Nanobody design against a nuclear transport factor 2 family protein

The target is a nuclear transport factor 2 family protein from Gammaproteobacteria.

Target sequence: MSKELELAKYYFDLSNTSDFTAIATLFDEKSTFCTRNLDYFIGVKNIMSMQKAHHGSYQKLHWEVTTVEEVKSGVIRFEFDFSGLNKVNELIQFSGIEYVVIRDGIIRHIDIRSA

Starting nanobody, numbered sequentially along the chain: EVQLQASGGGLVQAGGSLRLSCAASGRTRRTNIMAWFRQAPGKEREFVTAISRSFGITSYTDSVKGRFTISRDNAKNTVYLEMNSLKPEDTAVYYCATDDRSIVRIGGHRKELDYWGQGTQVTVSS

Folding the sequences together gives this model.
Amino acid sequence: MSKELELAKYYFDLSNTSDFTAIATLFDEKSTFCTRNLDYFIGVKNIMSMQKAHHGSYQKLHWEVTTVEEVKSGVIRFEFDFSGLNKVNELIQFSGIEYVVIRDGIIRHIDIRSA
Amino acid sequence: EVQLQASGGGLVQAGGSLRLSCAASGRTRRTNIMAWFRQAPGKEREFVTAISRSFGITSYTDSVKGRFTISRDNAKNTVYLEMNSLKPEDTAVYYCATDDRSIVRIGGHRKELDYWGQGTQVTVSS
């Protein structure tokens, strides 16, 4: 298992525990993030603010990884099922595809699409 | 198309227990939410509980919390409703429901799902 694949899997584990302190160590000021809704974020400060807001909209949430593959060196493709119980007790579920691009031990870009 | 078959209803004394089953067949997405609704005579159909396919996150209406438990067997495409400490006000036809859209949302005030079973009668006597 490559270091990049290990890091990408670690990121998903951290997301599932909402460990924002640890998540922040994986990005830098040049990192980018494109959400499923095509919202685009530049830099660790903005990425973490978005992630805190997103996780904070749920009472419970989980990304269940169904497939993971390093499709090119440092480019990891995840398929996942998202489940969440929001603050008004609605249960939400969707499937997605997430690309995690890693270079020199830092997440350079995350790209999420609906499956 | 998804087909749903609910079963396990019956007559039970107050304080008793029942276990309902709902089997899904046909084309289902792996991320479908499965839900139970109920309709008492002269009342509107109401949300009871739902469970996500992945990880099993659940939602319950307040009146059943602590008494009802939803669970699922993904290999059989079946969900179960364990109903304990039953009360006469739980008397209703219980319907299972699901959806195969790419994004599914149910519970709280949201009640729209595409596929519904025929229902199974639960009668709780005092």

All structures and binding outcomes here come from computation, not experiment.

1. G108P, in CDR3, underperforms the starting design in silico and is dropped. G108 grazes target V88, N89 and E90, whereas the proline has no lasting contact and the nanobody docks differently. Proline restricts the backbone, so it may exclude a loop shape that this design relies on.

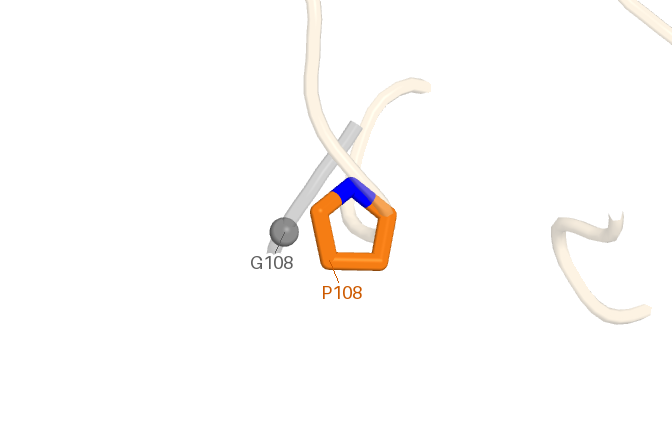
G108P, with the old binder overlaid on the new pose, the old side chain gray and the new orange; target residues, blue in close-ups, are too distant to appear. Here and below, any dashes link polar atoms that lie close in one sampled model; the text counts only contacts that most of the models share.

2. I106V, in CDR3, leaves predicted binding about the same, so the starting design stays. Both residues form a backbone-to-backbone hydrogen bond with target L91, which does not require isoleucine's extra carbon. Elsewhere, binder N32 gains packing against target Q93, while a few contacts disappear, including the salt bridge from binder R30 to target D81.

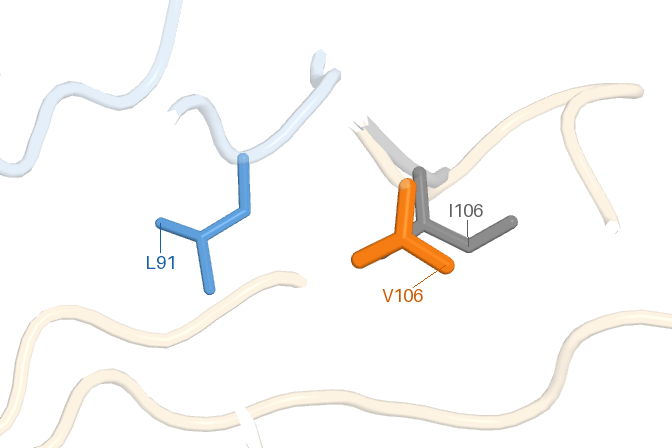
I106V beside target L91.

3. S52Q+F55M, in CDR2, has a strongly negative predicted effect and is discarded. Beforehand, S52 hydrogen-bonds to target S83 and rests against L91, while F55 lies against target H62. The mutant cannot be placed reliably, so its contacts are unknown, and this trial alone cannot separate the two mutations.

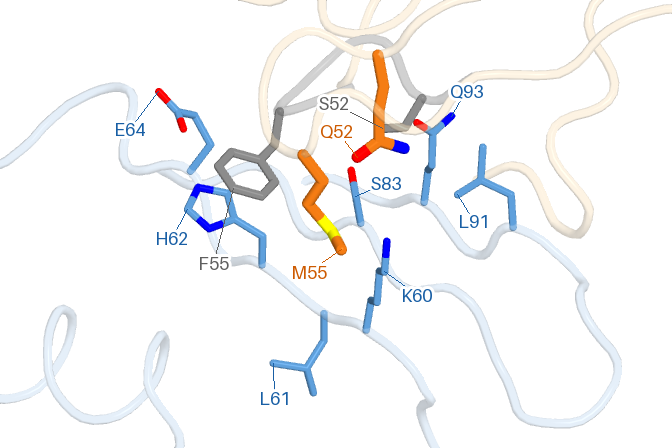
S52Q+F55M with target residues including H62, S83 and L91.

4. G56A+I106V outperforms the starting design in silico and becomes the best design so far. Neither glycine nor alanine at CDR2 position 56 makes a stable target contact, and V106 keeps the backbone bond to target L91. Binder S54 loses its backbone bond to target S83. Since I106V alone is neutral, G56A probably matters, by itself or with the valine. The contacts do not explain the gain, though alanine may stiffen the loop.

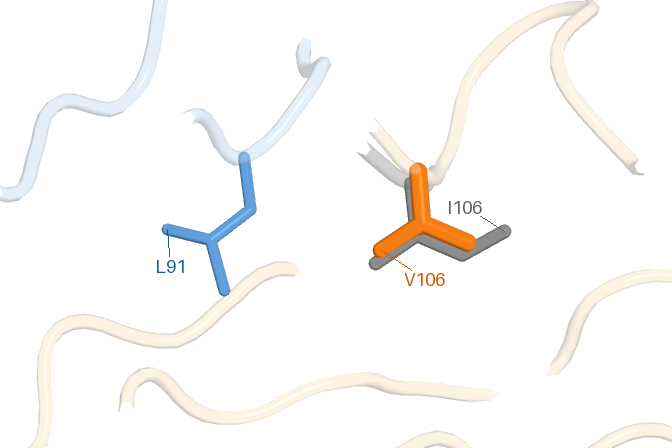
The I106V mutation with target L91.

5. I33L, in CDR1, makes no appreciable difference to predicted binding and is not kept. Leucine sits against target L91 and Q93 just as isoleucine does, suggesting that this spot accepts either aliphatic shape.

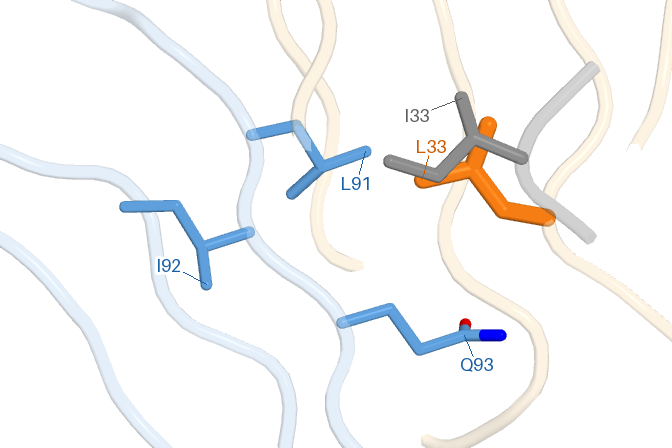
I33L with target L91, I92 and Q93.

6. With F55M, the nanobody is predicted to bind more tightly, and the mutation is carried forward. The phenylalanine's contact with target H62 goes, and methionine finds no steady partner. Instead, binder A56 and I57 settle against that histidine, while binder S54 loses a hydrogen bond to target D81. Removing the rigid ring may let its neighbours approach the target. This also casts suspicion on S52Q in trial 3, although the background differs.

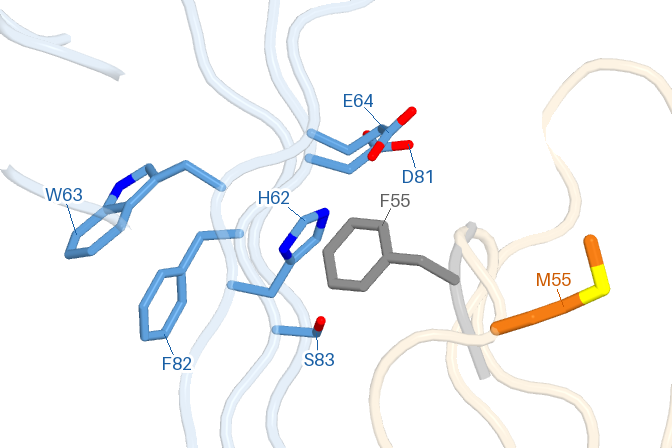
F55M with target residues including H62, E64 and D81.

7. S59Q+V106I underperforms the best design so far by a wide margin in silico and is dropped. In CDR2, Q59 retains serine's hydrogen bond to the backbone of target N89 and adds packing against L85. I106 keeps the backbone bond to target L91, but binder S102 loses its own to target S95. That may reflect a disturbed CDR3, though neither mutation can be singled out.

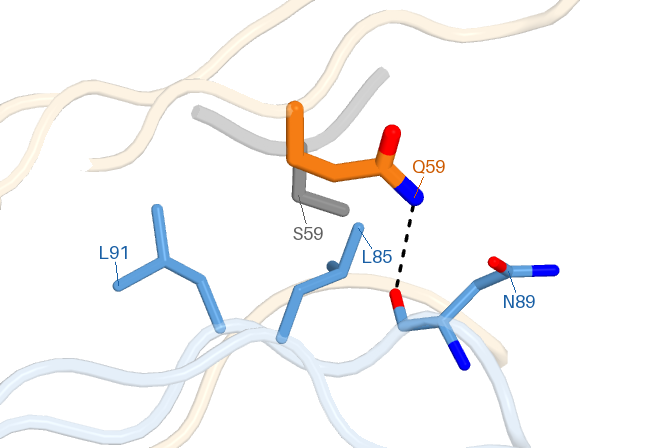
S59Q with target L85, N89 and L91.

8. For S52L+S102N+G107E, the predicted effect is strongly negative, and none of the mutations is kept. Before the change, S52 only skims target S83, L91 and Q93, S102 pairs with the backbone of target S95, and G107 brushes target N89 and E90. No dependable pose emerges afterward. Crowding at binder position 52 or repulsion between the new glutamate and target E90 is plausible but unconfirmed.

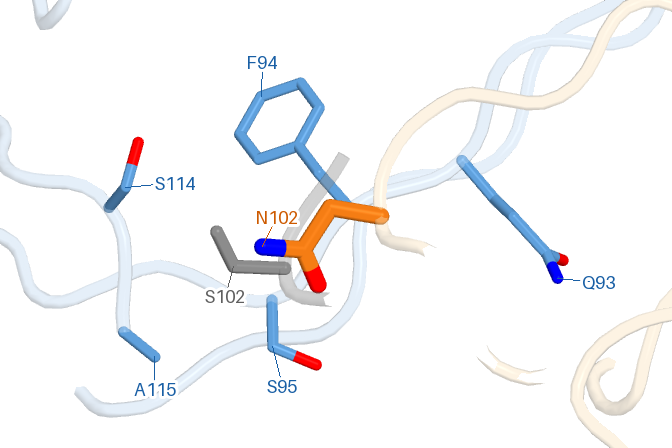
S102N with target residues including Q93, F94 and S95.

9. S59N is about neutral in silico, leaving the best design so far unchanged. Like glutamine in trial 7, asparagine preserves the bond to the backbone of target N89 and reaches L85. The added packing brings no evident benefit.

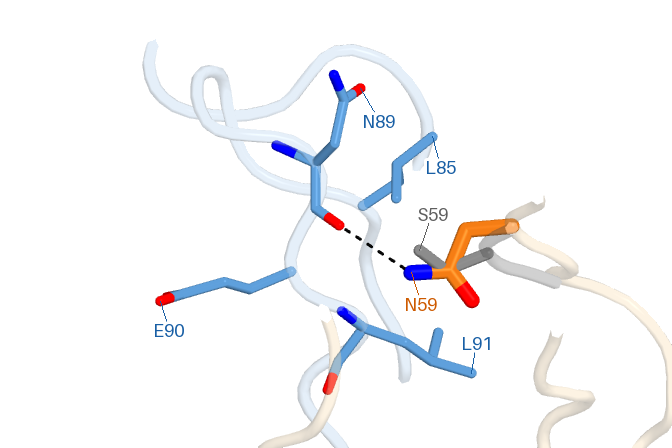
S59N with target L85, N89, E90 and L91.

10. The A50F+S54N+V106D variant is predicted to bind far more weakly and is set aside. In CDR2, F50 presses against target L91, which alanine hardly reaches. N54 keeps serine's contact with target E64 and adds hydrogen bonds to S83 and the D81 backbone. However, the pose shifts: the backbone partner of position 106 switches from target L91 to N89, and binder I57 leaves target H62 and G84. The new contacts apparently cannot compensate for this displacement.

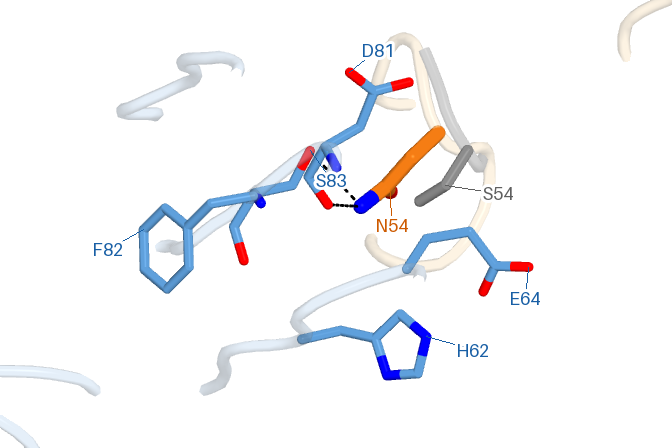
S54N with target residues including E64, D81 and S83.

11. N32K+S102D+G108P has a positive predicted effect, and all three mutations join the best design so far. In CDR1, K32 lies along target Q93 and F94, where asparagine only grazes Q93. D102 trades the backbone bond to target S95 for a salt bridge with the positively charged target R36. P108 meets target N89, whereas glycine has no stable contact, and binder I33 gains target I92. No single mutation can take the credit, but the contrast with trial 1 suggests that the proline's effect depends on its surroundings.

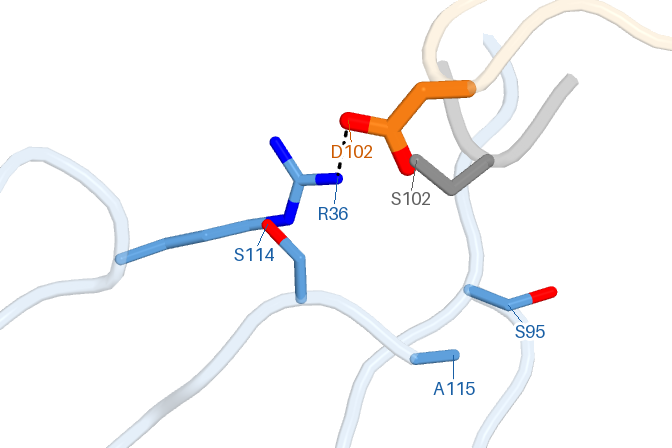
S102D with target R36, S95, S114 and A115.

12. K32Q+S54Q+G107Y greatly underperforms in silico and is not retained. Q32 gives up lysine's packing against target Q93 and F94. Q54 adds target D81 to its contact with E64, and Y107 packs against and hydrogen-bonds to target E90, which glycine scarcely reaches. Meanwhile, binder I33, R53 and I57 lose contacts with target I92, S95 and H62, respectively. The larger side chains may gain local contacts at the expense of the overall fit.

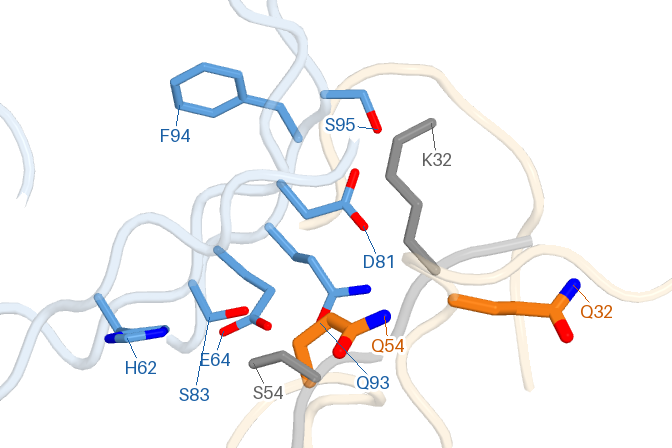
K32Q+S54Q with target residues including E64, D81, Q93 and F94.

13. With K32N+V106M+R110N, the nanobody is predicted to bind much more weakly, so the mutations are dropped. N32 keeps only a faint touch on target Q93, and M106 preserves the backbone bond to target L91. In CDR3, the short, neutral N110 loses arginine's packing and salt bridge with target E90. The bridge from binder D102 to target R36 also disappears. Any of these losses could contribute.

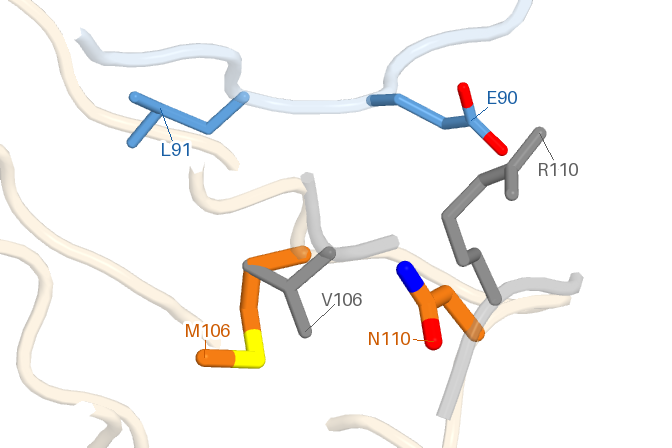
V106M+R110N with target E90 and L91.

14. The predicted effect of S54Q alone is negative, and serine stays. Both side chains rest against target E64, but with glutamine, neighbouring binder R53 loses its salt bridge to target D81 and its hydrogen bond to S95. Binder M55 replaces A56 against target H62, and binder I33 gains a backbone bond to target Q93. The longer side chain seems to unsettle CDR2.

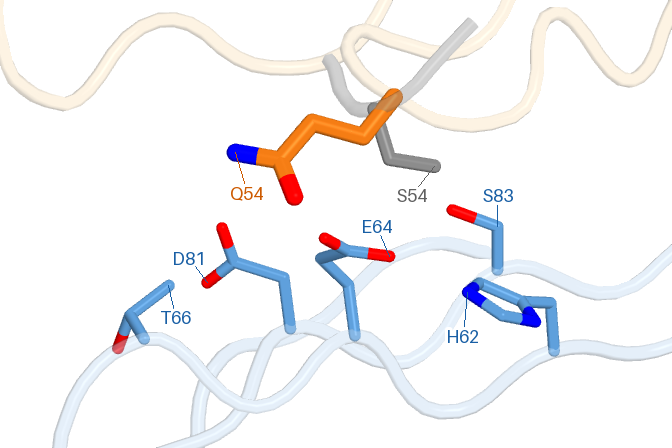
S54Q with target residues including H62, E64 and D81.

15. V106L underperforms heavily in silico and is discarded. The backbone bond to target L91 survives, yet binder I33, D102 and P108 lose their contacts with target I92, R36 and N89, respectively. Valine and isoleucine branch at the beta carbon and favor an extended backbone. Leucine branches farther out and may support this stretch of CDR3 less well.

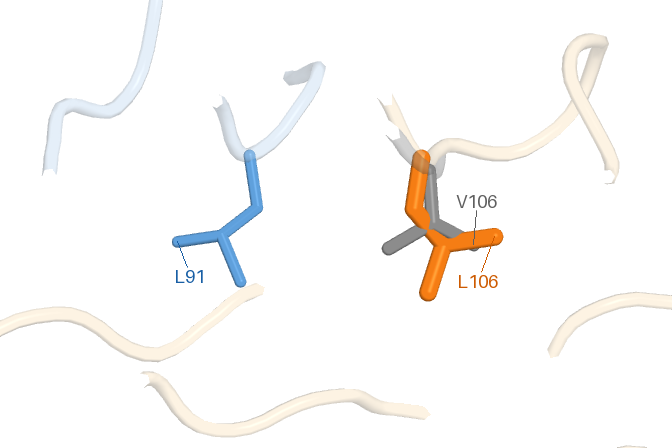
V106L beside target L91.

16. I51V+V106N+R110K has a large negative predicted effect and is not adopted. CDR2 position 51 remains at the fringe of target L91, and N106 keeps the backbone bond to it. Despite its positive charge, K110 does not reproduce arginine's salt bridge or packing with target E90. Binder R105 gains packing there, while binder I33 and R53 lose target I92 and S95, respectively. The individual effects are unresolved.

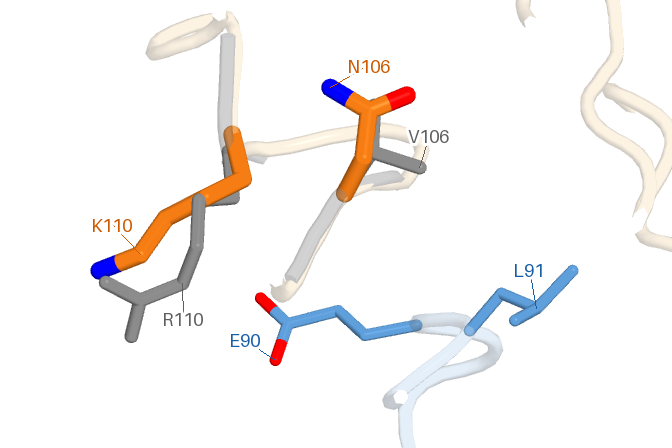
V106N+R110K with target E90 and L91.

The best design overall comes from trial 11 and carries N32K+F55M+G56A+S102D+I106V+G108P. It is predicted to bind far more tightly than the starting design, and its interface is modelled with confidence.

Final sequence: EVQLQASGGGLVQAGGSLRLSCAASGRTRRTKIMAWFRQAPGKEREFVTAISRSMAITSYTDSVKGRFTISRDNAKNTVYLEMNSLKPEDTAVYYCATDDRDIVRVGPHRKELDYWGQGTQVTVSS

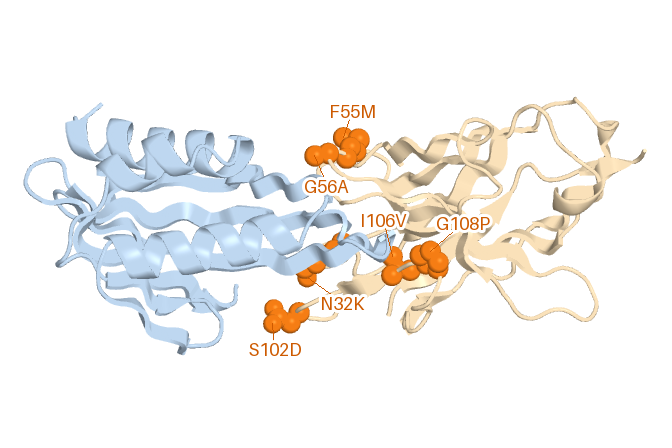
The final complex, with the target pale blue, the binder pale orange and side chains that differ from the start as orange spheres.

The predictions favor a binder whose CDR3 runs alongside a target strand, with binder V104 and V106 pairing backbone to backbone with target Q93 and L91. Position 106 appears best served by a beta-branched residue: isoleucine matches valine in the starting design, whereas leucine is costly in the final one. Aliphatic binder residues supply broad packing, I33 against target L91 to Q93 and I57 against target K60 to H62, S83 to L85 and L91. Leucine also serves at position 33.

Around this core, the favored design pairs binder R53 with target D81, binder D102 with target R36 and binder R110 with target E90. It also lays the long K32 side chain against target Q93 and F94, although the contributions of these charged residues are not isolated. In CDR2, the predictions favor methionine over phenylalanine at 55, serine over glutamine at 54, and probably small residues at 52 and 56. They argue against adding bulk at 52 or 54, replacing K32 or R110, and accepting a new local contact that displaces the strand pairing or the surrounding salt bridges.